# Substitutions in a minibinder against a thioesterase domain

The binder covers a patch where a strand, neighbouring loops and helices meet, mixing nonpolar and charged side chains. This surface belongs to a thioesterase domain-containing protein from Pseudomonadota. Nothing here was measured: structures and outcomes alike are computed predictions.

Target sequence: MQHEGFAELVGFEIFPKSDGTSTGTLEVQKEHLNPNGVVHGGALFTLLDTCLGAALMQRLDTGEICATLQISMNFLKPVFTGTVECRAHVVSKGKRIGNVRGELYVGEKLVGTADGNFAIMQPSK

Starting binder, 66 residues: QPPGRWTVEEAEELLPQLVREYREARRRGDEERKEEVLERALQARFFLYMHGSPQAWDALPEALAN

A model of the two together, with the target as the first chain:
Amino acid sequence: MQHEGFAELVGFEIFPKSDGTSTGTLEVQKEHLNPNGVVHGGALFTLLDTCLGAALMQRLDTGEICATLQISMNFLKPVFTGTVECRAHVVSKGKRIGNVRGELYVGEKLVGTADGNFAIMQPSK
Amino acid sequence: QPPGRWTVEEAEELLPQLVREYREARRRGDEERKEEVLERALQARFFLYMHGSPQAWDALPEALAN
């Protein structure tokens, strides 16, 4: 069995939008749960990190990449089941740094928030 | 709509087709098709970016600007 990336390993999908935002979804599975039956914060963080990056990627010029510098996340409510939706948008983009914000929902319930900073660089060579 | 799963090769073939279809829809003034195709193209581009394909950077931003 072959994994094609960390998003595939965790089991979420990302949907960049035409308005310059991004969403992502994680269908909660047993493998996402900690011993107390709560979705592991690491799974939520990975969904969020990838979704925030996808939003910033919409603003990158040809040949630029972005990489996470820092994300501050608030876990507001435990998640037990269902579909977690991430919603992300770029707050500001400079030459070297992009600032991005996101929220996590289950249905209409806000379960987390985040702000992050991403390095913007051109891989030379 | 969530996309189906791609391989890297499938996405690399699909992205240029979506860019061409986007340009055609824009030329016709078919705004609904244009937006549908754009969202699919952005998804394919992001998939390729996450898998290290240099094709993620071909043409898409300039195609969308013109």

Each mutant is made from, and compared with, the best design so far, called the incumbent. Substitutions are always in the binder.

## Mutant 1

What do R45->A and H51->R do together in helix 2?

Result: The mutant ranks far higher and becomes the incumbent. Position 45 gives up its contact with target M57, while R51 trades a backbone hydrogen bond to target E4 for a salt bridge with E13. The binder shifts, and its E39 and Q43 gain backbone hydrogen bonds to target S18 and P16, respectively. Neither substitution can be credited alone.

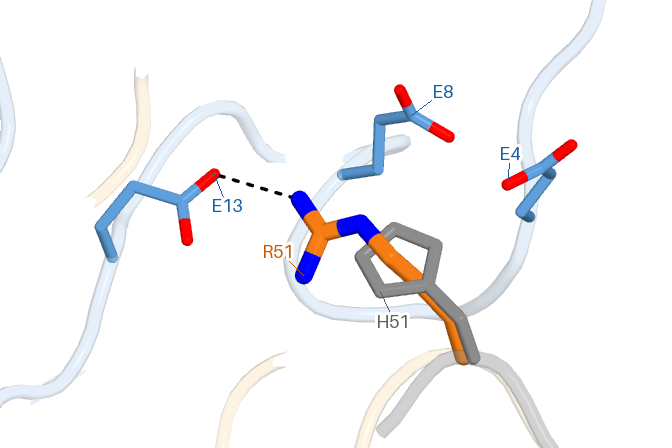
H51->R near target E4, E8 and E13, with the old side chain gray, the new one orange and target residues blue. In every panel, a dashed line is a polar contact in that particular model; a bond that most other predictions lack is treated as absent in the text.

## Mutant 2

How does E35->M in helix 2 fare?

Result: It is predicted to be strongly deleterious. E35 hydrogen-bonds to target S18, which methionine is poorly suited to do. The mutant cannot be placed reliably on the target, so the cause is uncertain.

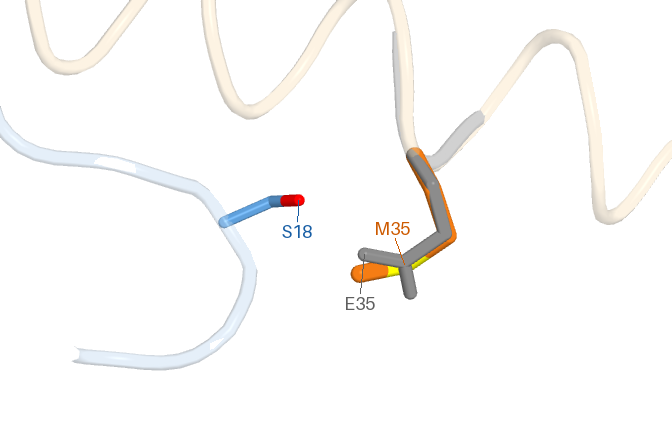
E35->M beside target S18, overlaid on the earlier pose.

## Mutant 3

What follows from Q43->V in helix 2?

Result: The design ranks far lower, with no dependable binding arrangement. Q43 lies against target F15 and P16 and hydrogen-bonds to the P16 backbone. Valine probably lacks both the reach and the polar group for this role.

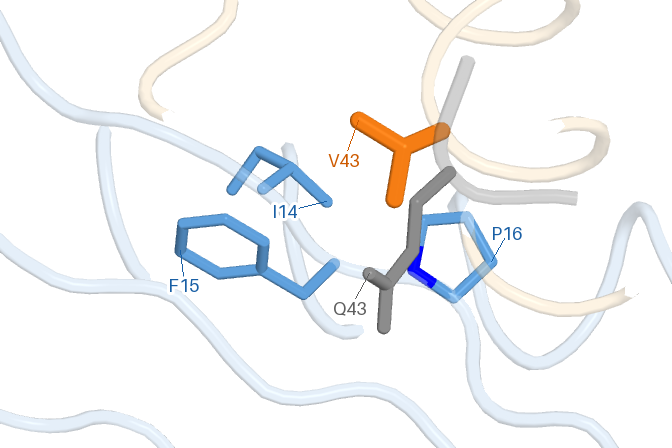
Q43->V with target I14, F15 and P16.

## Mutant 4

Does G4->Y, in the N-terminal loop, change the ranking?

Result: The mutant ranks lower. Glycine grazes target E13 and F15, whereas tyrosine finds no lasting partner. Binder R51 also loses its salt bridge to target E13, suggesting an indirect cost.

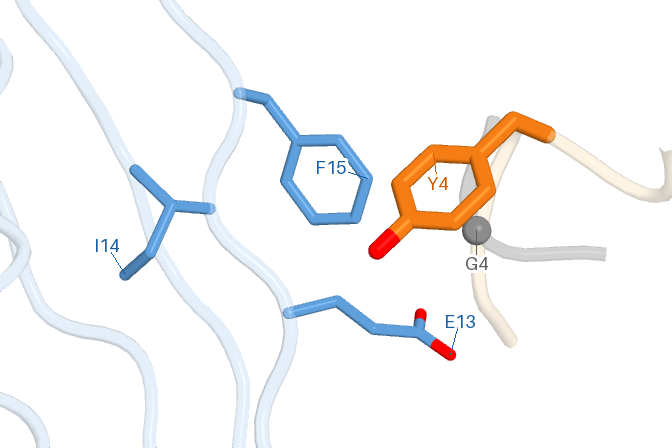
G4->Y near target E13, I14 and F15.

## Mutant 5

What happens when E35->A accompanies Q43->D?

Result: The pair is far inferior by the score, and its placement is uncertain. Alanine cannot keep the hydrogen bond to target S18, and aspartate lacks glutamine's amide donor for the target P16 backbone. Either loss may contribute.

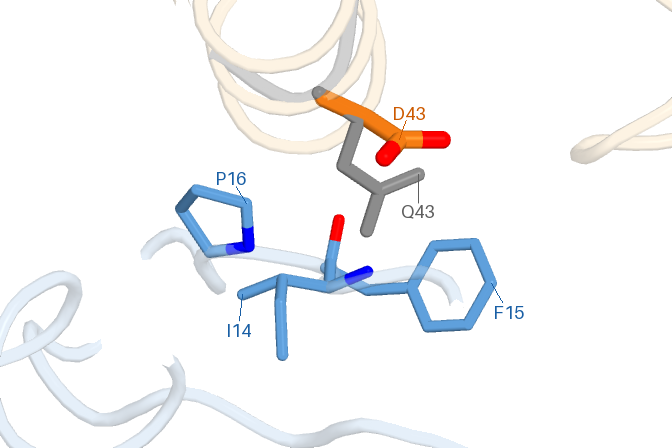
Q43->D with target I14, F15 and P16, overlaid on the earlier pose.

## Mutant 6

What is the effect of M50->L, late in helix 2?

Result: The modelled interaction gets stronger, and L50 is carried forward. Methionine rests against target T50; leucine meets target A7 and I14. Its branched shape may fit this nonpolar patch better, even though binder R51 loses contact with target E4.

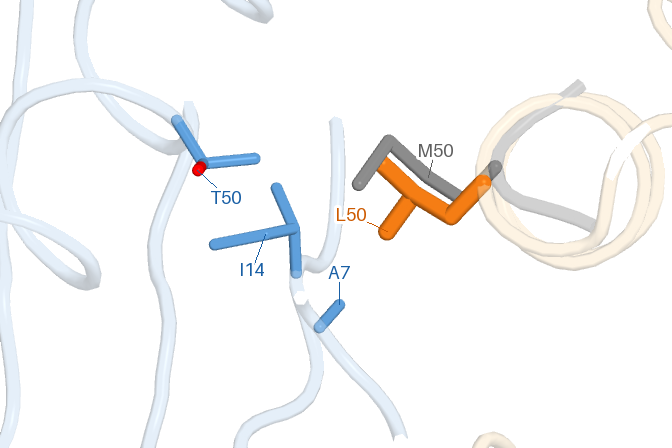
M50->L among target A7, I14 and T50.

## Mutant 7

How does helix 2 respond to E39->W?

Result: This mutant ranks far below the incumbent. E39 contacts target K17 and hydrogen-bonds to both the backbone and side chain of S18. A bulky indole presumably cannot replace that carboxylate, and no reliable pose emerges.

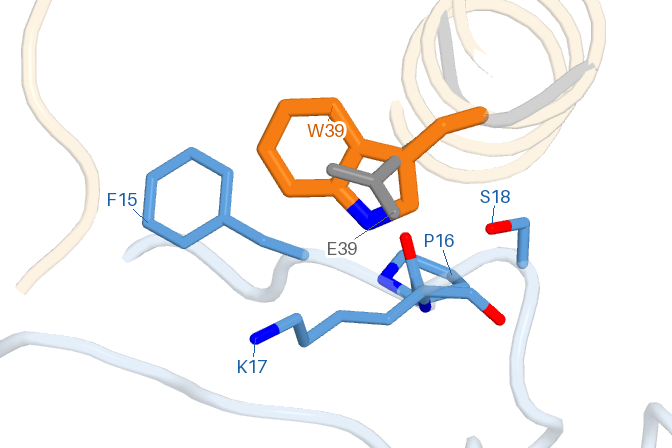
E39->W near target F15, P16, K17 and S18, overlaid on the earlier pose.

## Mutant 8

What comes of pairing L42->V with F46->I in helix 2?

Result: The combination is predicted to be highly deleterious, leaving the binder's position unresolved. L42 only skims the target, but F46 sits among target I14, P16, A54 and M57. Losing the ring could matter, as could putting two beta-branched residues in a helix.

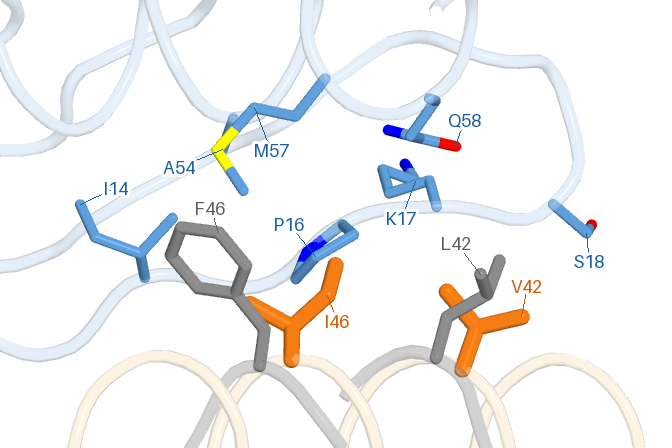
L42->V and F46->I with target I14, P16, A54 and M57, overlaid on the earlier pose.

## Mutant 9

How do G4->H in the loop and W57->A in helix 3 perform?

Result: Together they rank far lower, without a trustworthy pose. Binder W57 covers target P16, M57 and Q58, a surface alanine is probably too small to span. This pair does not separate the two effects.

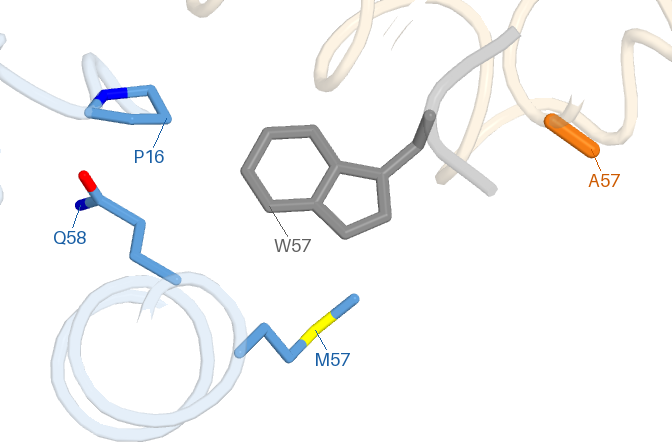
W57->A with target P16, M57 and Q58, overlaid on the earlier pose.

## Mutant 10

What does S53->R do in the loop after helix 2?

Result: It is predicted to be beneficial and joins the incumbent. Serine has no steady partner, whereas arginine forms a salt bridge with target E4. Binder R51 also regains contact with that glutamate. A long, positive side chain appears to suit this acidic region.

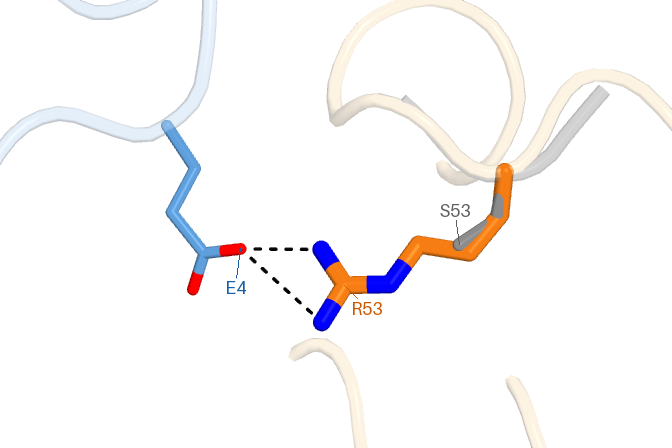
S53->R beside target E4.

## Mutant 11

Where does a mutant with P3->A, in the N-terminal loop, and L50->D rank?

Result: It ranks far lower. Position 3 still touches target F15, but aspartate barely engages target A7 and T50 and leaves I14, all of which leucine contacts. Binder R51 loses its salt bridges to target E8 and E13. Negative charge at a nonpolar patch beside glutamates is a plausible cause, though it is not isolated.

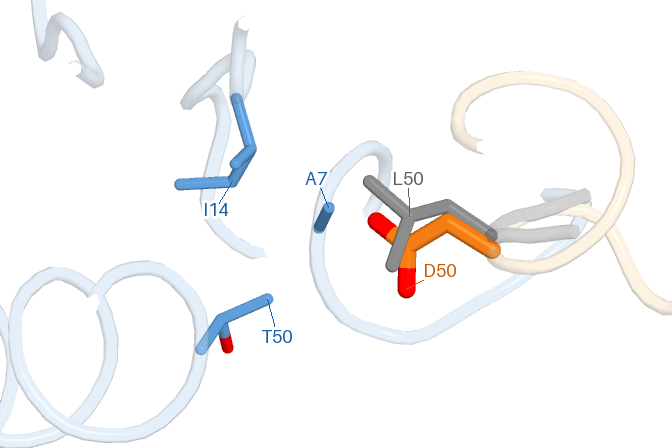
L50->D among target A7, I14 and T50.

## Mutant 12

Does L42->A make a difference?

Result: The modelled interaction gets weaker. Leucine brushes target P16, K17, S18 and Q58; alanine brushes only P16. Binder E39 loses its hydrogen bonds to target S18, and binder W57 leaves target P16, so L42 may help position its neighbours.

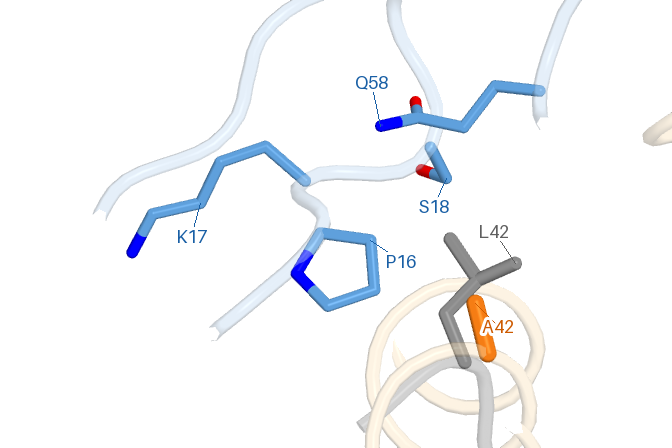
L42->A with target P16, K17, S18 and Q58.

## Mutant 13

What if E35->H and E39->M are combined?

Result: By the score, the mutant is far inferior, and it has no convincing placement. E35 only grazes target S18 in this incumbent, so losing the hydrogen bonds from binder E39 seems the likelier cause, although both substitutions may contribute.

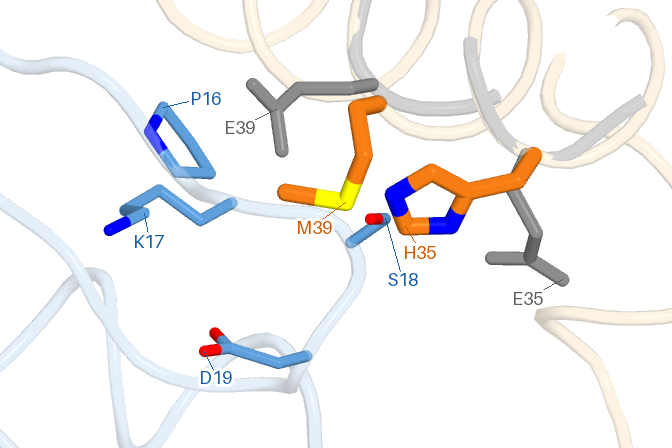
E35->H and E39->M near target P16, K17, S18 and D19, overlaid on the earlier pose.

## Mutant 14

How does E35->Q compare with the incumbent?

Result: It is predicted to be neutral and is not kept. Both side chains lightly touch target S18, suggesting that the charge is dispensable here.

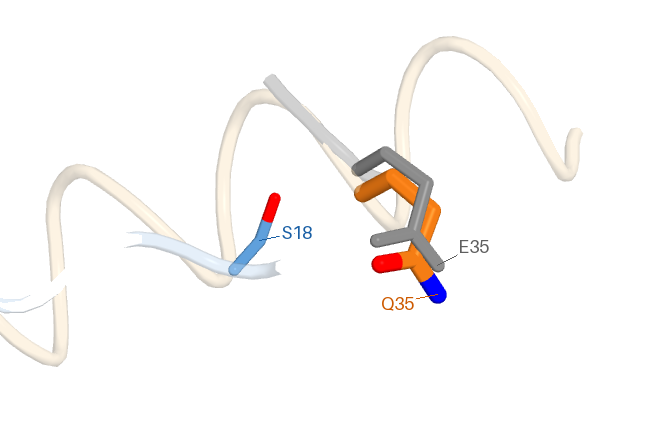
E35->Q beside target S18.

## Mutant 15

What is the effect of G4->R?

Result: The ranking is about the same, so glycine stays. A marginal contact with target E13 disappears, and arginine forms no steady salt bridge. Positive charge without a partner seems to add little.

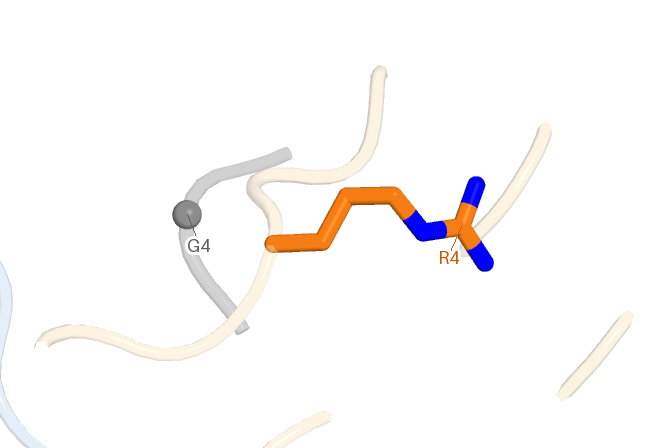
G4->R, with no target residue close enough to be drawn.

## Mutant 16

Does shortening the side chain with E35->D matter?

Result: The modelled interaction is essentially unchanged, and the incumbent stands. Aspartate skims target S18 just as glutamate does, consistent with a peripheral site that accepts similar polar residues.

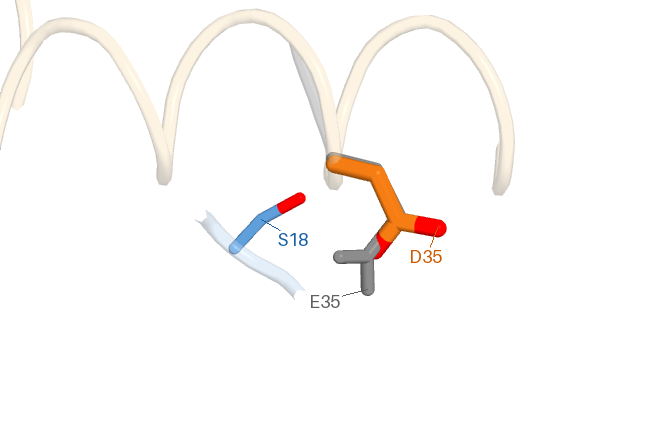
E35->D beside target S18.

## Mutant 17

How does F46->L fare?

Result: The modelled interaction gets much weaker. Leucine retains target I14, P16 and M57 but no longer reaches A54. Binder W57 loses contact with target P16, while binder L42 gains it. The aromatic ring apparently fills this surface in a way leucine cannot.

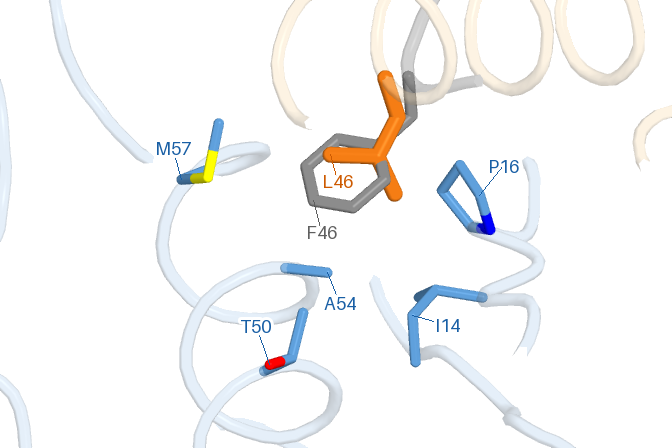
F46->L among target I14, P16, T50, A54 and M57.

## Mutant 18

What does G4->H do alone?

Result: It ranks about level with the incumbent and is not adopted. Glycine grazes target E13, and histidine makes no lasting contact. This points to W57->A as the main cost in mutant 9, although the incumbent has since changed.

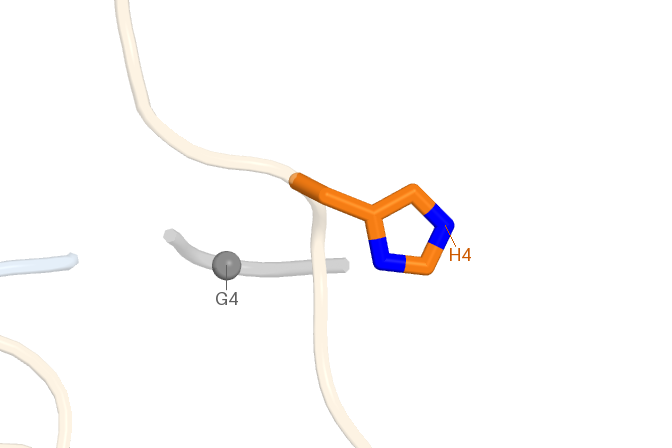
G4->H, with no target residue near enough to be shown.

## Mutant 19

What happens with E39->I and R53->M together?

Result: The pair is predicted to be strongly deleterious, and no reliable complex emerges. These nonpolar side chains cannot reproduce the hydrogen bonds to target S18 or the salt bridge to target E4. Their separate costs are unknown.

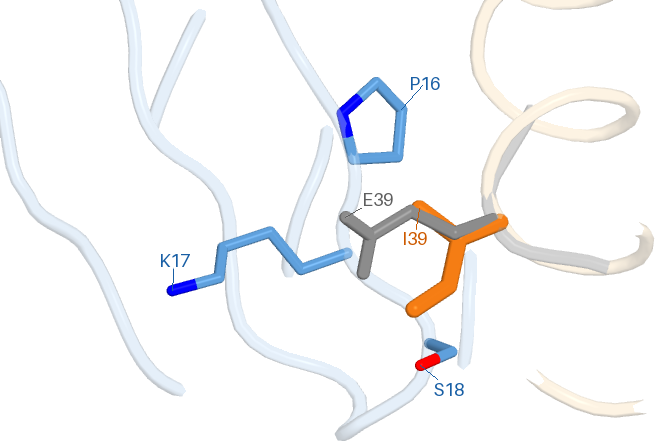
E39->I near target P16, K17 and S18, overlaid on the earlier pose.

## What this target wants from a binder

The best design is mutant 10, which carries R45->A, H51->R, M50->L and S53->R. It ranks far above the start, and its interface is predicted with confidence.

Final binder: QPPGRWTVEEAEELLPQLVREYREARRRGDEERKEEVLERALQAAFFLYLRGRPQAWDALPEALAN

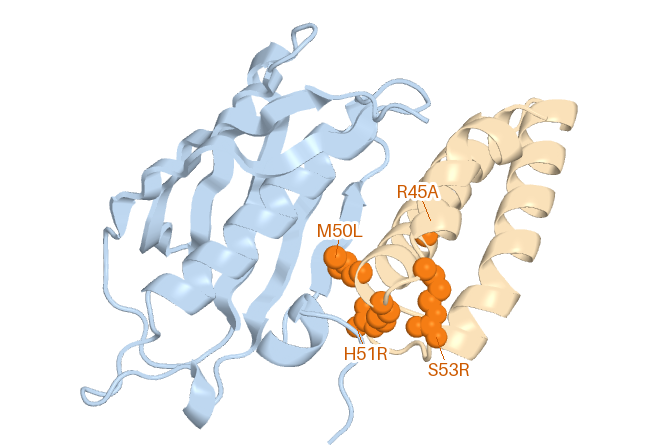
The final complex, with the target pale blue, the binder pale orange and side chains that differ from the start as orange spheres.

The predictions favor a well-filled nonpolar centre: aromatic F46 against target I14, P16, A54 and M57, leucine at 50 against target A7, I14 and T50, and probably the large W57 over target P16, M57 and Q58. Binder L42 appears to support this arrangement despite little direct contact.

Along the target's strand and the following loop, they favor hydrogen-bonding side chains, with Q43 meeting the target P16 backbone and E39 meeting target S18. At the acidic region they favor arginines, with R51 pairing with target E8 and E13, and R53 with target E4.

The predictions argue against shrinking the central side chains, putting nonpolar residues at 39 or 43, and probably placing negative charge at 50. Binder positions 4 and 35 allow some variation without gain, but tyrosine at 4 and methionine at 35 are disfavored in the designs where they appear.